An arginine on a helix near the end of the target chain stands out at this site, with a glutamate on either side of it in the sequence. The target is a bacterial DUF6948 domain-containing protein, possibly just one domain of it, and the binder is an antibody Fv.

Target sequence: MRPVIITTEFRGVFFGYADDTSGDTVILKNARNCIYWSAATGGFLGLAENGPAAGSRIGARVTQIELRKVTSVSEMTKAAVAAWERETTHVG

Starting design: VH: EVQLQQSGAELVRPGALVKLSCKASGFSITDYLTHWVKQRPEQGLEWIGWITPTPGYIIYDPRFRGKASITADTSSNTAYLQLSSLTSEDAAVYYCATEAKINGKLQWYWGQGTTLTVSA VL: DIQMTQSPSSLFASLGGKVTITCKASQDINNRLAWFQHKPGKGPRLLIHYASNLAPGIPSRFSGSGSGRDYSFSISNLEPEDIATYYCLQQKDYLTFGGGTKLEIK

That arginine is R86, flanked by E85 and E87. Binder residues are marked heavy or light, and all others belong to the target. Numbering runs sequentially along each chain, without a standard antibody scheme. All structures and binding effects here are computed, and it would take experiments to confirm them.

## Heavy 31 and light 91

What do heavy D31→N and light Q91→E do to the starting design? Their predicted effect is neutral, and the start remains the baseline, the best design so far. Heavy 31, in CDR-H1, hydrogen-bonds to R61 through its backbone with either side chain. Light 91, in CDR-L3, goes from grazing A79 to forming a salt bridge with R86, yet the pair brings no net benefit.

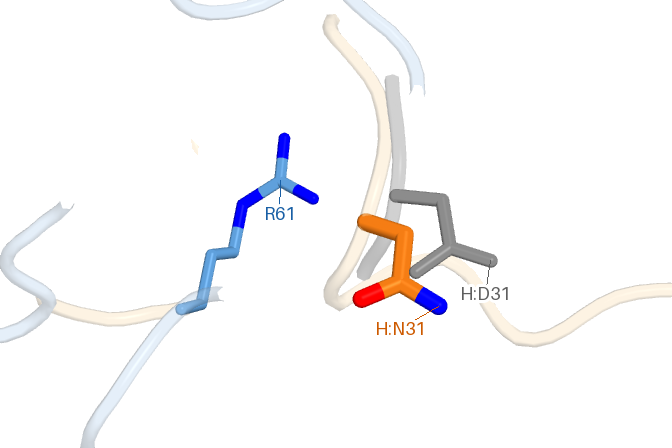
Heavy D31→N is shown beside R61, with the old side chain gray, the new one orange and the target blue. Throughout, dashed lines are the polar contacts of just the one model drawn; the discussion ignores those that don't recur across predictions.

## Heavy 33 and 52

How does the design respond to heavy L33→Q with heavy T52→V? The result is a large predicted loss, and both are dropped. In the baseline, heavy L33 rests against A82 and E85, and heavy T52 against E85. The mutant cannot be placed reliably on the target. A polar glutamine may suit the leucine's spot poorly, but the trial cannot separate the two mutations.

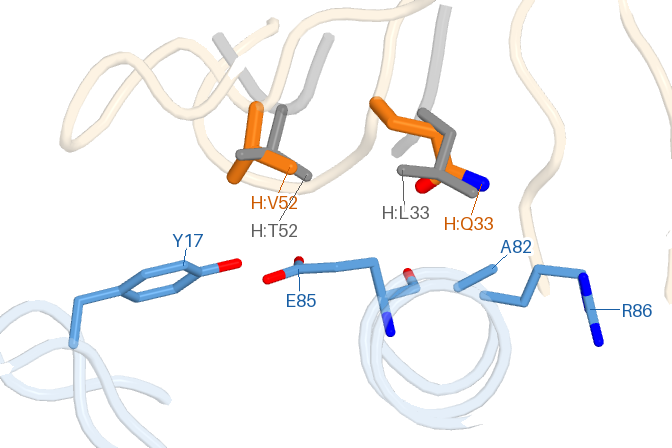
Heavy L33→Q and T52→V appear with target Y17, A82, E85 and R86.

## Alanine at heavy 55

What follows from heavy P55→A in CDR-H2? Essentially no change is predicted, so proline stays. Alanine keeps the packing against Y17 and N30 but no longer reaches M1, and heavy T54 loses its backbone hydrogen bond to N30. Neither contact seems essential here.

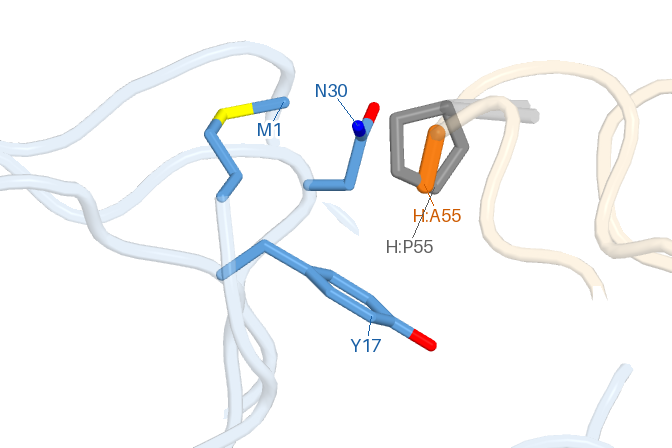
Heavy P55→A is drawn with target M1, Y17 and N30.

## Heavy 99

What does heavy E99→D do in CDR-H3? It gives a predicted gain and enters the baseline. Glutamate both lies against R86 and forms a salt bridge with it, while aspartate, one methylene shorter, keeps only the bridge. The shorter acid may hold its charge in place with less flexibility to give up, though the contacts alone do not explain the gain.

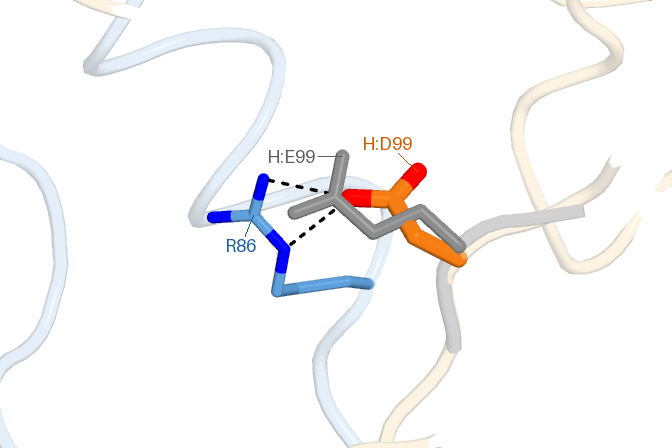
Heavy E99→D is shown next to target R86.

## Serine at heavy 55

How does heavy P55→S fare on this baseline? The predicted effect is negative, and proline is retained. Proline here touches M1 and Y17, whereas serine touches Y17 and N30. Heavy Y57 gains contact with V81, but heavy Y32 leaves R86, and the backbone hydrogen bonds from heavy D31 to R61 and heavy T54 to N30 disappear. Since alanine gives up M1 without penalty, the cost may lie in this wider shift or in serine's polarity.

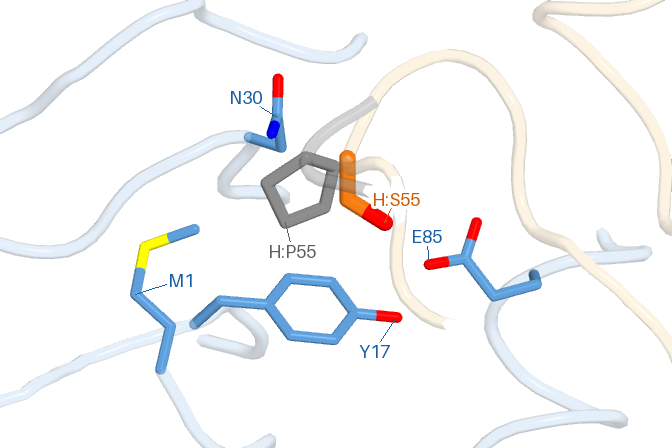
Heavy P55→S appears among target M1, Y17, N30 and E85.

## Heavy 50

What happens with heavy W50→I? A large predicted loss follows, so tryptophan stays. Its broad ring sits against V81 on the target helix, and with isoleucine the model finds no dependable binding arrangement. Both residues are hydrophobic, which suggests that the ring's size and shape matter, either for covering V81 or for supporting nearby binder loops.

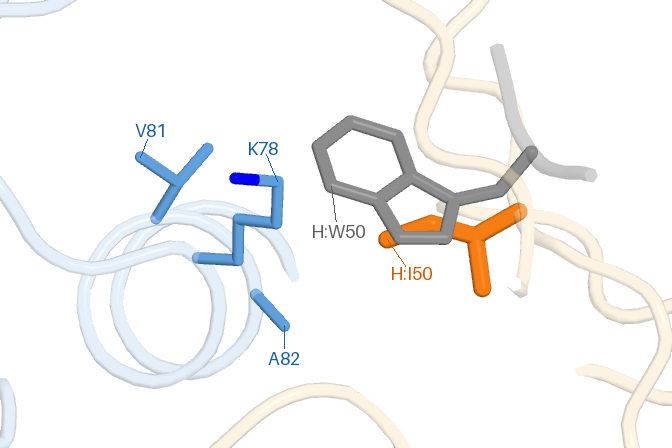
Heavy W50→I is drawn with target K78, V81 and A82.

## Heavy 104

What comes of heavy G104→Q in CDR-H3? The predicted effect is neutral, and the baseline stands. Glycine only brushes T88, and glutamine finds no lasting partner on the target. The added side chain probably points into solvent.

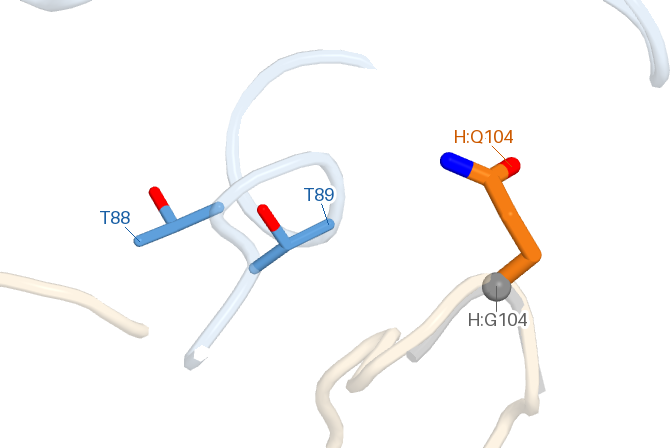
Heavy G104→Q is shown with target T88 and T89.

## Heavy 99 and 102

How do heavy D99→N and heavy I102→L act together? Their predicted effect is strongly negative, and neither is kept. Asparagine is about the size of aspartate but uncharged, and the salt bridge to R86 dwindles to a faint contact. Heavy 102 just grazes T88 with either side chain. The missing charge is the likelier cause, although neither mutation is tested alone.

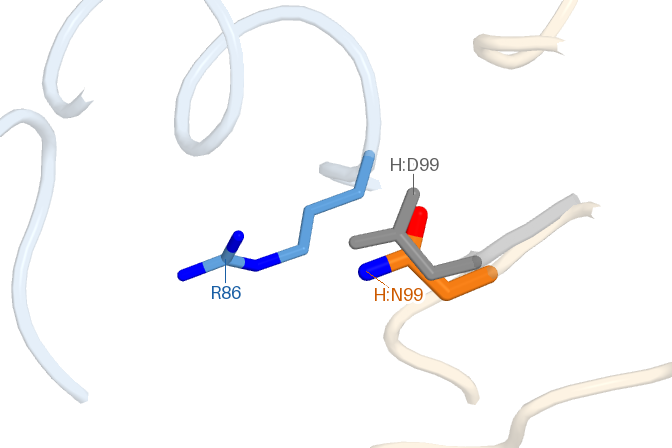
Heavy D99→N appears beside target R86.

## Heavy 54 and light 91

What about heavy T54→I paired with light Q91→E? This is a predicted gain, and both join the baseline. Isoleucine keeps the backbone hydrogen bond to N30 and adds packing against it. Light 91, which only skims A79 and R86 as glutamine, forms a salt bridge with R86 as glutamate. Heavy L106 also settles against that arginine, which now has an acidic partner from each chain. This trial alone cannot divide the credit.

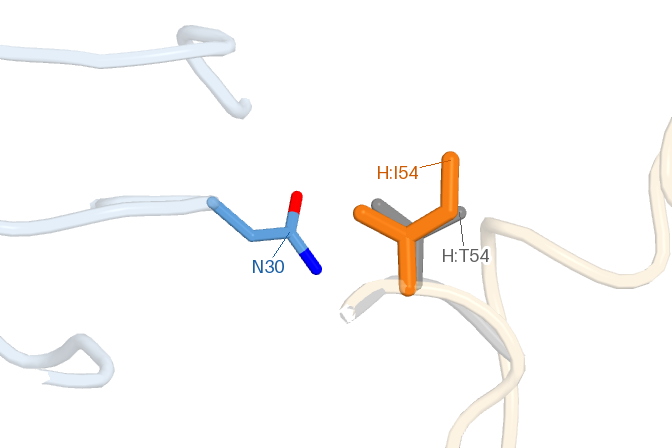
Heavy T54→I is drawn beside target N30.

## Threonine at heavy 54

What does the reversal heavy I54→T do? The prediction hardly moves, and isoleucine stays. Threonine keeps the backbone bond to N30, while the packing on N30 and that of heavy L106 on R86 both go. This points to light E91 as the main source of the previous gain. Its neutral showing in the first trial may reflect the longer heavy E99 or the accompanying heavy D31→N.

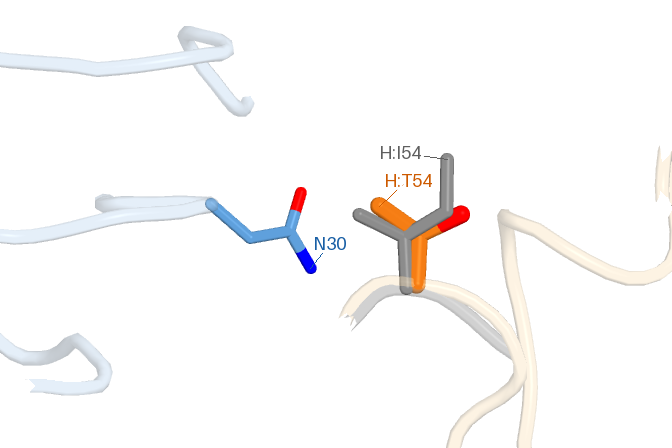
Heavy I54→T is shown with target N30.

## Light 93

What is the effect of light D93→I in CDR-L3? It is a large predicted loss, and aspartate is retained. The acid forms a salt bridge with K78, whereas isoleucine makes no stable contact with the target. As this is a single mutation, it is good evidence that the model favors a charged partner for that lysine over a hydrophobic one.

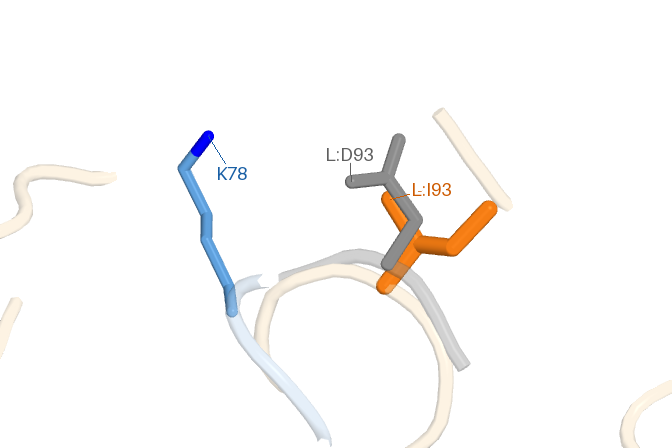
Light D93→I appears next to target K78.

## Heavy 59

How does heavy I59→L compare with the baseline? The two come out about level in the prediction, so isoleucine remains. Either side chain lies against K78 from CDR-H2. Lysine has a long hydrocarbon stem beneath its charge, which can plausibly accept either branching pattern.

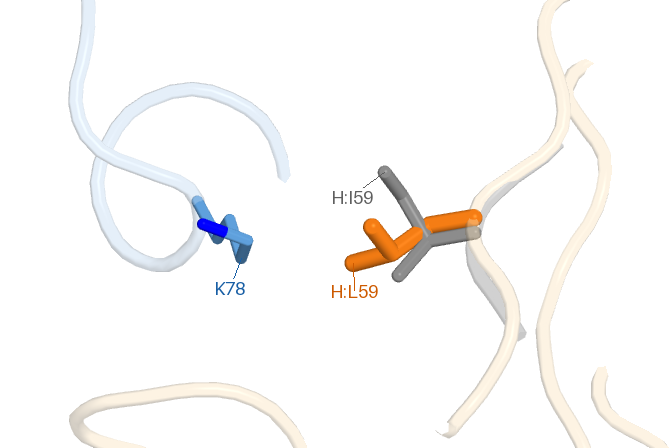
Heavy I59→L is drawn with target K78.

## Lysine at heavy 52

What does heavy T52→K bring? Its predicted effect is positive, and it is carried forward. Threonine simply rests on E85, while lysine keeps that contact and adds a salt bridge to E85 and a hydrogen bond to N30. Its charge also comes near the positive R61, and heavy I54 stops packing against N30. The new polar contacts appear to outweigh those costs.

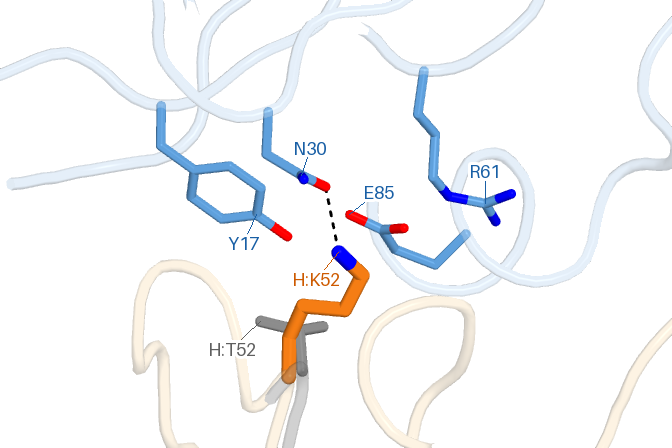
Heavy T52→K is shown among target Y17, N30, R61 and E85.

## Heavy 55 and 100

Where do heavy P55→S and heavy A100→S lead? They produce a predicted loss and are set aside. Heavy 55 again trades M1 for N30, while heavy 100 adds a glancing touch on T88 to one on R86. Heavy D31 swaps its backbone bond to R61 for a salt bridge, and heavy K52 swaps its bond to N30 for one to the E85 backbone. Heavy W50 gains contact with A82, and heavy L106 leaves R86. Either mutation could contribute.

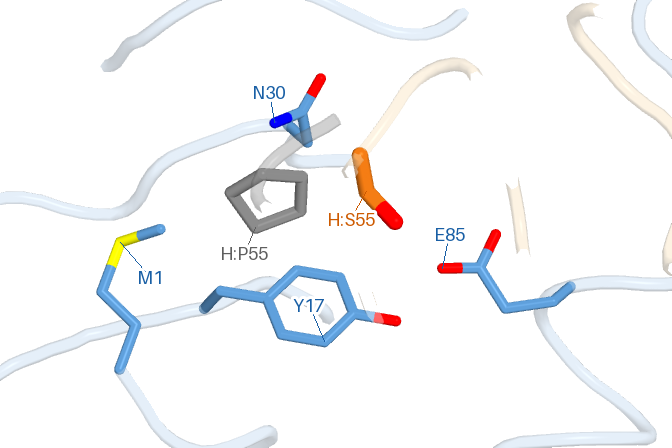
Heavy P55→S is drawn with target M1, Y17, N30 and E85.

## Heavy 55 on its own

And what does heavy P55→S do alone on the same baseline? The predicted effect is negative, so proline stays, and heavy A100→S is not needed to explain the preceding loss. Serine again contacts Y17 and N30, the shifts at heavy W50, K52 and L106 recur, and heavy I54 meets R61. The backbone bond from heavy D31 to R61 is lost, as in every serine trial but not the alanine one. Serine may therefore change how the heavy loops sit, though alanine is tested only on the starting design.

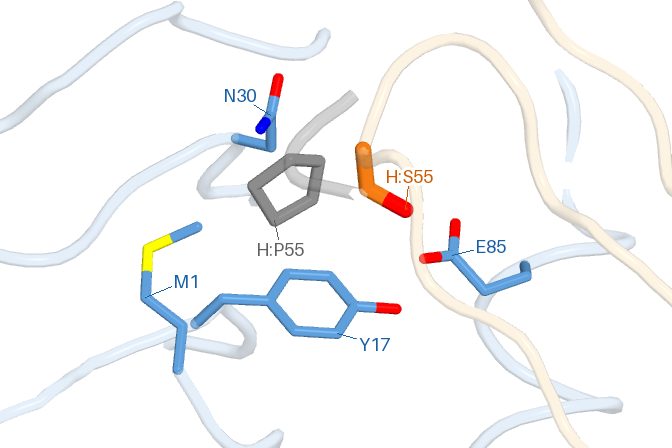
Heavy P55→S appears alongside target M1, Y17, N30 and E85.

## What the target wants

The best design overall comes from the heavy T52→K trial and also carries heavy T54→I, heavy E99→D and light Q91→E. It shows a large predicted gain over the start, and its interface is modelled with confidence.

Final design: VH: EVQLQQSGAELVRPGALVKLSCKASGFSITDYLTHWVKQRPEQGLEWIGWIKPIPGYIIYDPRFRGKASITADTSSNTAYLQLSSLTSEDAAVYYCATDAKINGKLQWYWGQGTTLTVSA VL: DIQMTQSPSSLFASLGGKVTITCKASQDINNRLAWFQHKPGKGPRLLIHYASNLAPGIPSRFSGSGSGRDYSFSISNLEPEDIATYYCLQEKDYLTFGGGTKLEIK

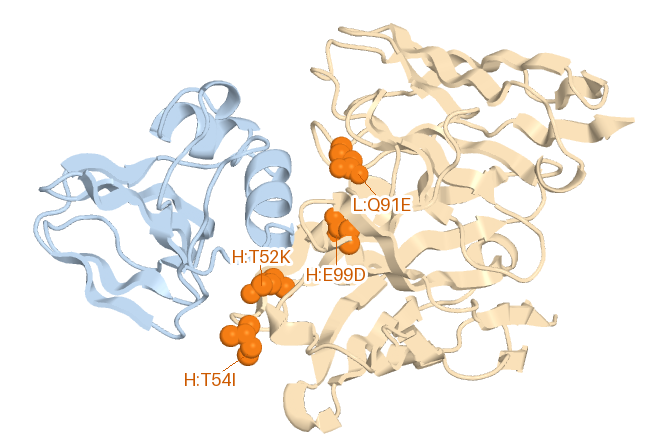
The whole final complex is shown with the target pale blue, the binder pale orange and the side chains that differ from the start as orange spheres.

The predictions favor matching the charges along the target helix. R86 is best served by a short acid at heavy 99 together with glutamate at light 91, K78 by aspartate at light 93, and E85 by lysine at heavy 52. Around these, they favor tryptophan at heavy 50 against V81 and proline at heavy 55 near Y17, with alanine tolerated in the one setting tried. Heavy L33 is safest left in place.

Other contacts go untested: heavy K101 with R86, E87 and T88, heavy Y57 with P3 and Y17, light R32 with N50, and light Y94 with K78. Heavy 54, 59 and 104 accept the alternatives tried with little predicted change. The changes to avoid, by these predictions, are removing the acids facing K78 and R86, replacing the heavy 50 ring with a smaller aliphatic side chain, combining glutamine at heavy 33 with valine at heavy 52, and placing serine at heavy 55.